User: The target is Activator of Hsp90 ATPase homologue 1/2-like C-terminal domain-containing protein.

Target sequence: MGHNIYFDLYINASKQQVFDAFCLPEHLNSWWTLKSSGQPELGATYNLNFTDTYNWFAKVSDIKPNEHFYLKMVNSDNDWMSTTFGITLEEDNNRTLVKFSHINWLENNHHYRFSAFCWSQLLQGLKNYIEKDIIIPFEKRN

Starting minibinder: MSFLERLEEFFSFFREVLRDAEPEPDPFDGKFYFKFYFGDYVLTMVIDEDGNIFFRMEDREEQ

This is the structural model for those sequences.
């Protein structure tokens, strides 16, 4: 039985600003990863880098610019290997509703529940980054 | 797993991460409802019977 994490938040920015902040490596490195690379194109491979020796790889499994973006894991910690994560964006007046999901977890275990809270902190960081130019030092990110 | 066992497992897991959080489980629908306060934000979390986790983050000044 698969398990899913869903996270809704509003960001006071355009869909383009949110989309770019979520998927462009220069922005990813400001709220989540250390030295990631990739391009927001269907089938492109992202390297999600966290240390000099700790790297994950994912492929863009679904994308519509400024509307949605999803990454399917292809090399990561075992618990993430079955999963897909990303965002769908909806305009709400002069702000964006971000509908984040991380789906197809195989087990409801400690790592699954811990990852859910890690996302809650990371997505708060994304919001603060976009809205206020606040960058949390990498060693304090989850 | 019984309702109380699910609640105890959940609390033991989050005790180290979340300070002052108090879950308000609703025994009528089998879901767990949590509210956390982070600076200017309110985080609401719902865990359903299948273990899916739903978050919603809102500004405290929303209304």
């Amino acid at each position: 039985m698969g398990h899913n994490i869903y996270f809704d938040l509003y960001i006071n920015a355009s869909k383009q600003q949110v989309f770019d902040a979520f998927c462009l490596p220069e922005h990813l490195n400001s709220w989540w990863t250390l030295k990631s690379s990739g391009q927001p194109e269907l089938g492109a491979t992202y390297n999600l880098n966290f240390t000099d020796t700790y790297n994950w790889f994912a492929k863009v499994s679904d994308i519509k610019p400024n509307e949605h973006f999803y990454l399917k894991m292809v090399n990561s910690d075992n618990d993430w290997m079955s999963t897909t994560f990303g965002i769908t964006l909806e305009e709400d007046n002069n702000r964006t509703l971000v509908k984040f999901s991380h789906i197809n977890w195989l087990e409801n275990n400690h790592h699954y529940r811990f990852s859910a809270f890690c996302w809650s902190q990371l997505l708060q960081g994304l919001k603060n980054y976009i809205e206020k130019d606040i960058i949390i030092p990498f060693e304090k990110r989850n | 797993m019984s309702f109380l066992e699910r609640l105890e497992e959940f609390f033991s897991f989050f005790r180290e991460v979340l300070r002052d959080a108090e879950p308000e489980p609703d025994p009528f629908d089998g879901k767990f409802y949590f509210k956390f306060y982070f600076g200017d934000y309110v985080l609401t979390m719902v865990i359903d019977e299948d273990g899916n986790i739903f978050f919603r983050m809102e500004d405290r000044e929303e209304q």

All structures and outcomes here are predictions, not measurements.

The first design makes binder substitutions p.Phe54His and p.Phe55Met. Phe54 touches target Tyr6, and Phe55 target Ile5, Phe7 and Ala116. Does the binder hold on any differently?

Model: Yes, its predicted hold weakens, so the start remains the running best. His54 keeps its contact, but Met55 loses target Ile5, and hydrogen bonds to target His3 and Tyr10 disappear. Either substitution could be responsible.

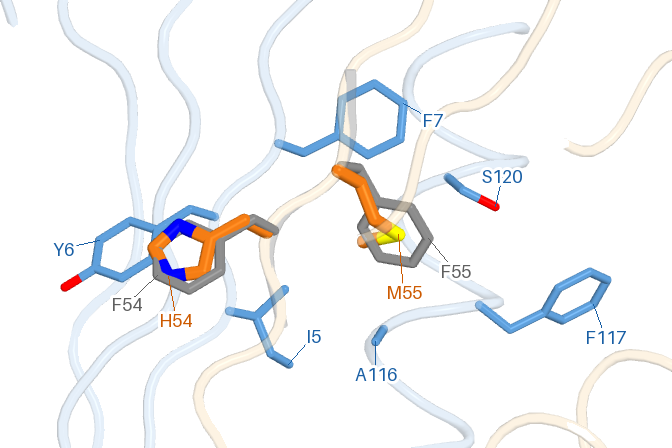
p.Phe54His and p.Phe55Met near target Tyr6 and Phe7, with old side chains gray, new ones orange and target residues blue. In every panel, a dashed line is a polar contact in that particular model; some don't hold up in repeat predictions, and the text doesn't count them.

User: Phe13 touches target His110 and Phe114, Val17 has no steady partner, and Arg56 bonds to target Asp8 and Tyr10. Are p.Phe13Asp, p.Val17Ile and p.Arg56Thr an upgrade?

Model: No, they're a predicted sideways move and aren't kept. Asp13 forms a salt bridge with target Arg113 and Ile17 reaches target Phe117, perhaps offsetting the bonds Thr56 loses.

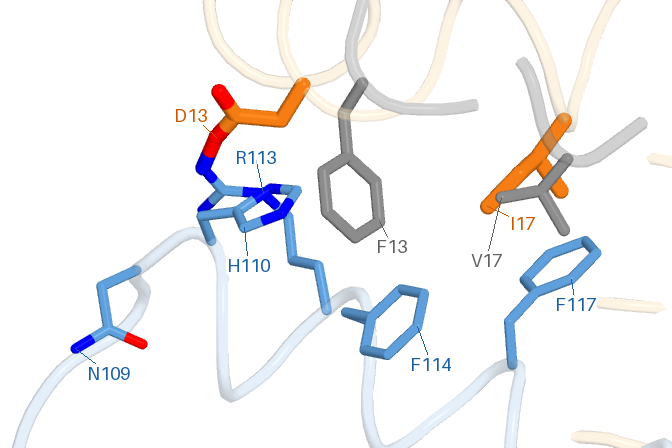
p.Phe13Asp and p.Val17Ile near target Arg113 and Phe117.

User: Phe38 touches target Gln124, Asn52 bonds to target Asn4, and Phe55's backbone pairs with target Tyr6 and Asp8. Should p.Phe38Pro, p.Asn52Gln and p.Phe55Pro enter affinity maturation?

Model: No; they seem to undermine predicted binding severely, leaving no reliable pose. Proline lacks a backbone amide hydrogen, so Pro55 plausibly disrupts strand pairing, though its effect isn't isolated.

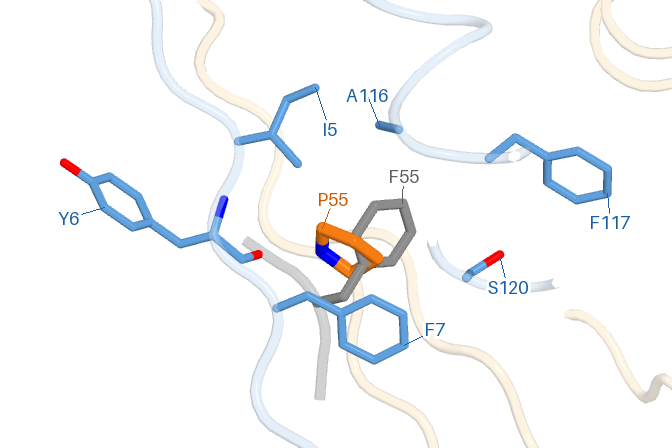
p.Phe55Pro near target Tyr6 and Phe7.

User: Ile53 lies against target Tyr112 and Ala116, the latter shared with Phe55. Is p.Ile53Ala with p.Phe55Met neutral?

Model: No, it's predicted to be highly detrimental. The binder can't be placed confidently; shrinking both side chains may leave a hydrophobic gap.

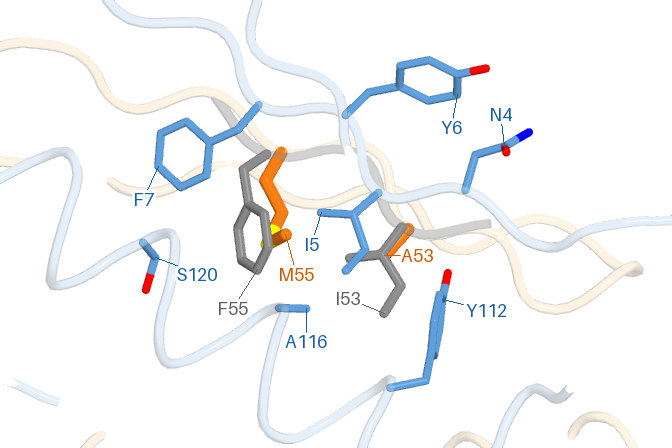
p.Ile53Ala and p.Phe55Met near target Tyr112 and Ala116.

User: Phe54 rests on target Tyr6, and Asp59 grazes target Lys127. Is p.Phe54Trp with p.Asp59Gly an improvement or a regression?

Model: A large predicted regression, without a dependable pose. Tryptophan may be too bulky, or flexible glycine may loosen the strand.

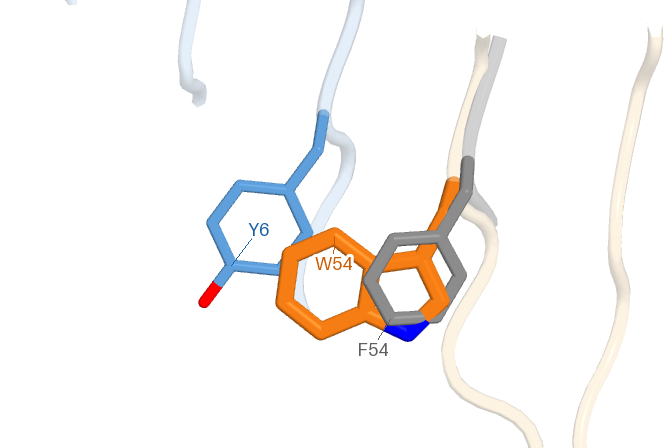
p.Phe54Trp beside target Tyr6, laid onto the earlier design's pose.

User: Phe13 touches target His110, Phe55 target Phe7, and Arg56 target Asp8. With p.Phe13Arg, p.Phe55Tyr and p.Arg56Glu, does the hold change?

Model: Yes, the predicted hold is far weaker and the placement uncertain. Arg13 might repel target Arg113, Glu56 might repel target Asp8, and Tyr55 might bury a hydroxyl.

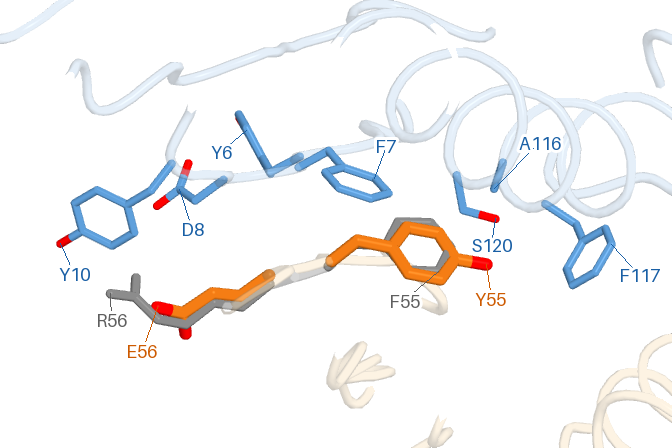
p.Phe55Tyr and p.Arg56Glu near target Phe7 and Asp8.

User: Phe13 meets target His110 and Phe114, Leu18 target Phe117, and Phe55 target Ile5, Phe7 and Ala116. Are p.Phe13Glu, p.Leu18Ala and p.Phe55Met an upgrade?

Model: Yes, a large predicted upgrade, and all three enter the running best. In the binder's helix, Glu13 hydrogen-bonds to target His110 and forms a salt bridge with target Arg113. Ala18 still touches target Phe117, now joined by binder Phe38 and Leu43. Met55 keeps target Phe7 and Ala116, while binder Arg56 loses its bonds. Charge pairing and room around target Phe117 may explain the gain, but no substitution earns sole credit.

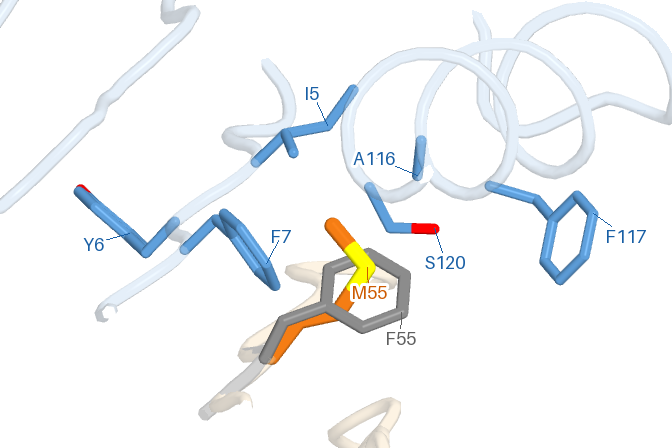
p.Phe55Met near target Phe7 and Ala116.

User: Gly51's backbone bonds to target Tyr112, Asn52 bonds to target Asn4, and Arg56 now only brushes target Phe7 and Asp8. Should p.Gly51Asp, p.Asn52Asp and p.Arg56Thr enter affinity maturation?

Model: Optional; predicted binding seems unaffected, and they aren't kept. Asp51 adds a hydrogen bond to target Asn108, and Asp52 another to target Asn4. The cost of stripping water from the new charges may cancel these gains.

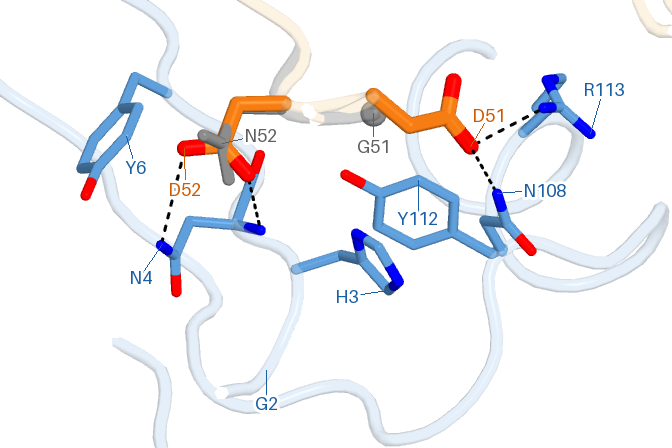
p.Gly51Asp and p.Asn52Asp near target Asn4 and Asn108.

User: Gly39 has no steady partner, Asn52 meets target Asn4, and Phe54 target Tyr6. Are p.Gly39Glu, p.Asn52Asp and p.Phe54His neutral?

Model: No, they're predicted to be detrimental. Those partners remain, but binder Glu13 loses its salt bridge and Val17 leaves target Phe114. Both His54 designs fare worse, suggesting that target Tyr6 prefers a more hydrophobic ring, though neither isolates it.

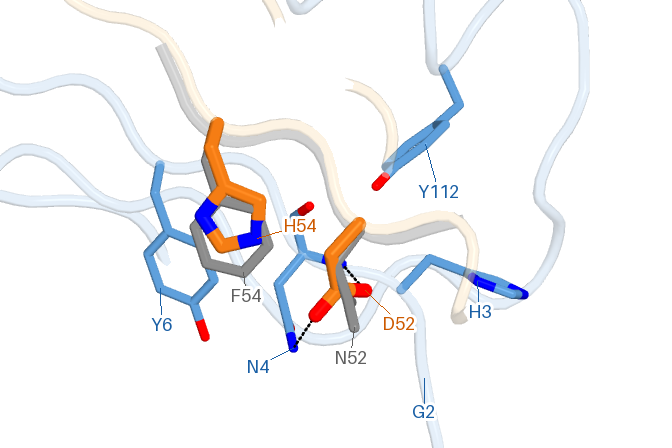
p.Asn52Asp and p.Phe54His near target Asn4 and Tyr6.

User: Asn52 bonds to target Asn4's backbone, and Arg56 skims target Phe7 and Asp8. Is p.Asn52Asp with p.Arg56Thr an improvement or a regression?

Model: Neither; it's predicted to perform on par and isn't kept. Two hydrogen bonds vanish elsewhere, but Asp52 keeps its bond and Thr56 stays peripheral, which may explain the tolerance.

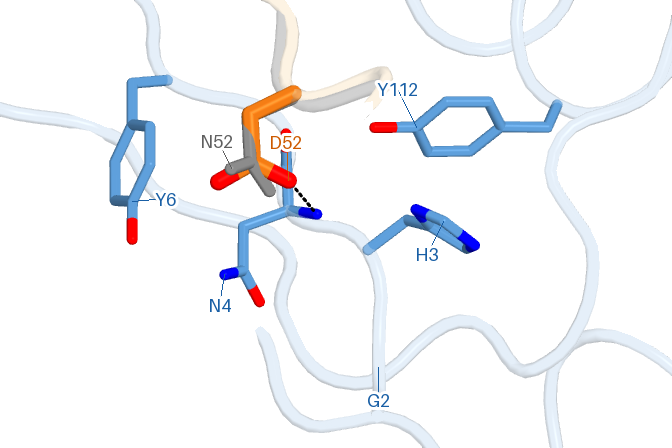
p.Asn52Asp near target Asn4 and Tyr6.

User: Ile53 touches target Tyr112, Arg113 and Ala116; Met55 target Phe7 and Ala116; and Met57 target Phe7, Leu9, Gln124 and Lys127. Do p.Ile53Ala, p.Met55Phe and p.Met57Trp change the hold?

Model: Yes, the predicted hold drops sharply, with no trustworthy pose. Both Ala53 designs fare very poorly, suggesting that isoleucine is an anchor, though the two larger rings could also crowd the interface.

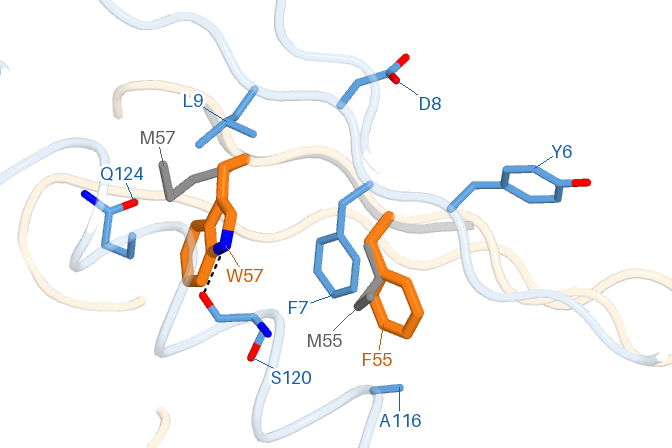
p.Met55Phe and p.Met57Trp near target Phe7 and Leu9.

User: Phe10 and Phe14 lean on target Arg113, and Asn52 bonds to target Asn4. Are p.Phe10Ile, p.Phe14Tyr and p.Asn52Asp an upgrade?

Model: No, the modelled move is sideways, so the running best stands. Those partners persist, and Tyr14 bonds to target Arg113's backbone and reaches target Phe117. Binder Glu9 loses its salt bridge to that arginine, perhaps balancing the gains.

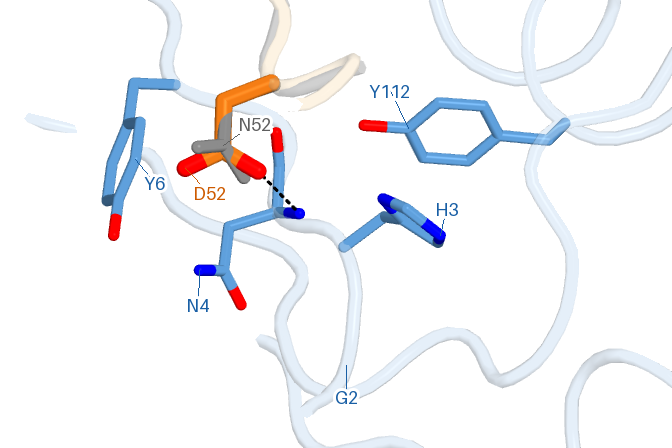
p.Asn52Asp near target His3 and Asn4.

User: Pro27, in the first strand, and Glu62, in the tail, lack steady target contacts, while Asn52 meets target Asn4. Should p.Pro27Ile, p.Asn52Asp and p.Glu62Asp enter affinity maturation?

Model: Yes; they seem to boost predicted binding and join the running best. The contacts don't explain why: Asp52 adds packing against target Asn4, as it does in designs that don't improve, and binder Tyr41 loses target Lys127 and Asn128. Ile27 and Asp62 stay off the interface, though isoleucine may support the strand better than proline.

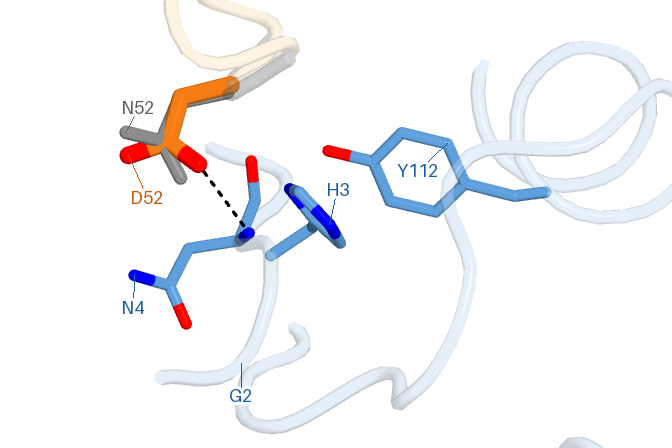
p.Asn52Asp near target Asn4 and Tyr112.

User: Arg19 has no steady partner, Asp50 makes a backbone hydrogen bond to target His3, and Arg56 grazes target Phe7 and Asp8. Are p.Arg19Glu, p.Asp50Pro and p.Arg56Lys neutral?

Model: No, they're computed to be detrimental. Lys56 settles against target Asp8 and Tyr10, but Pro50 loses the hydrogen bond, and binder Glu13 and Phe14 release target Arg113. These losses may outweigh new contacts elsewhere along the binder's helix.

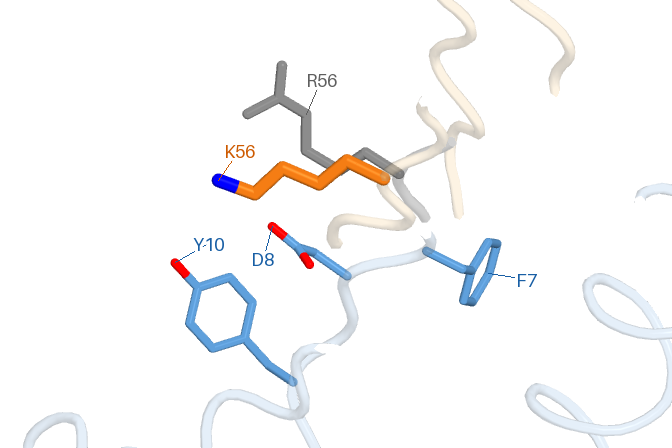
p.Arg56Lys near target Asp8 and Tyr10.

User: Tyr33 has no steady target contact, while Met57 touches target Phe7, Leu9, Gln124 and Lys127. Is p.Tyr33Trp with p.Met57Thr an improvement or a regression?

Model: A predicted improvement, and both are kept. Trp33 stays off the interface, Thr57 retains only target Phe7, and binder Met45 gains target Phe117. Contacts alone hardly explain this; threonine's preference for strands or better internal packing may contribute.

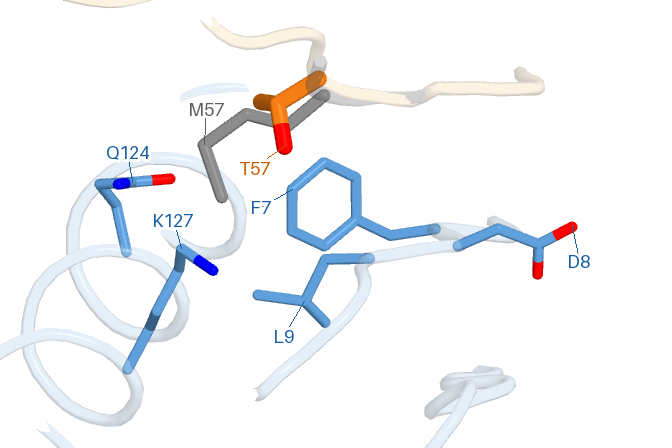
p.Met57Thr near target Phe7, Leu9 and Gln124.

User: Glu13 meets target His110 and Arg113, Ala18 touches target Phe117, and Asp40 brushes target Lys132. With p.Glu13Gln, p.Ala18Gln and p.Asp40Glu, does the binder hold on differently?

Model: Yes, its predicted hold weakens, so they aren't kept. Glu40 gains a salt bridge to target Lys132, but Gln13 trades the one with target Arg113 for a hydrogen bond. Gln18 touches target Phe117 while binder Phe38 leaves it. Lost charge pairing or crowding may be responsible.

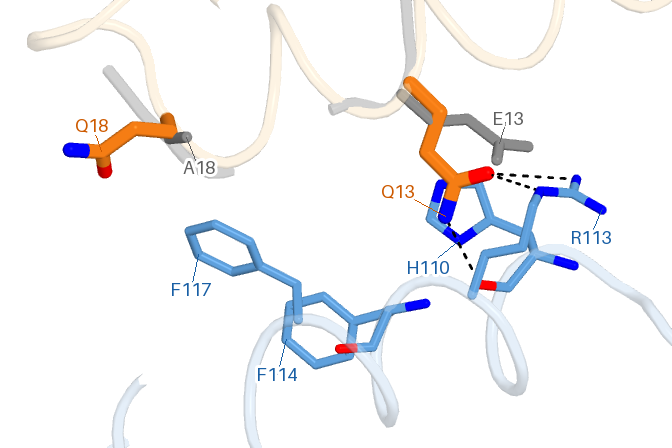
p.Glu13Gln and p.Ala18Gln near target Arg113 and Phe117.

User: Which design is best overall, and what does this target want?

Model: The best carries p.Phe13Glu, p.Leu18Ala, p.Pro27Ile, p.Tyr33Trp, p.Asn52Asp, p.Phe55Met, p.Met57Thr and p.Glu62Asp. It is predicted to bind far better than the start, with a confidently modelled interface.

Final sequence: MSFLERLEEFFSEFREVARDAEPEPDIFDGKFWFKFYFGDYVLTMVIDEDGDIFMRTEDREDQ

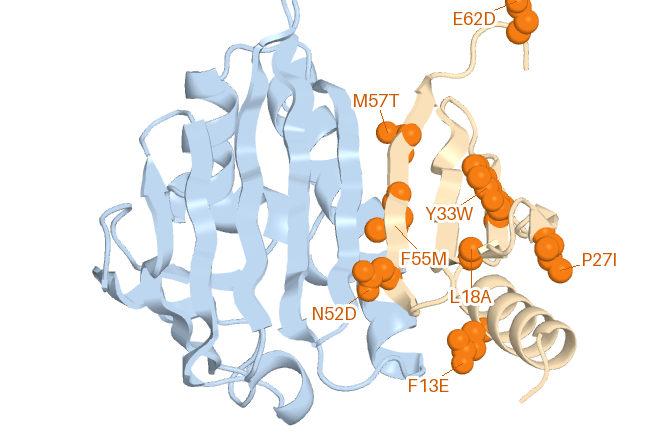
The final complex, with the target pale blue, the binder pale orange and side chains that differ from the start as orange spheres.

The predictions favor a binder strand whose backbone pairs with target Asn4, Tyr6 and Asp8. Its side chains should be hydrophobic in the middle: Ile53 against target Tyr112 and Ala116, Phe54 on target Tyr6, and Met55 against target Phe7 and Ala116. Smaller, polar Thr57 suffices at the edge, and position 56 tolerates threonine.

They also favor acidic Glu13 beside target His110 and Arg113, and small Ala18 within a hydrophobic cluster around target Phe117 that includes binder Val17, Phe36, Phe38, Leu43 and Met45.

Because the substitutions come in groups, individual preferences remain inferences. With that caution, the predictions argue against proline at binder position 50 or 55, alanine at 53, histidine or tryptophan at 54, and like charges facing target Arg113 or Asp8.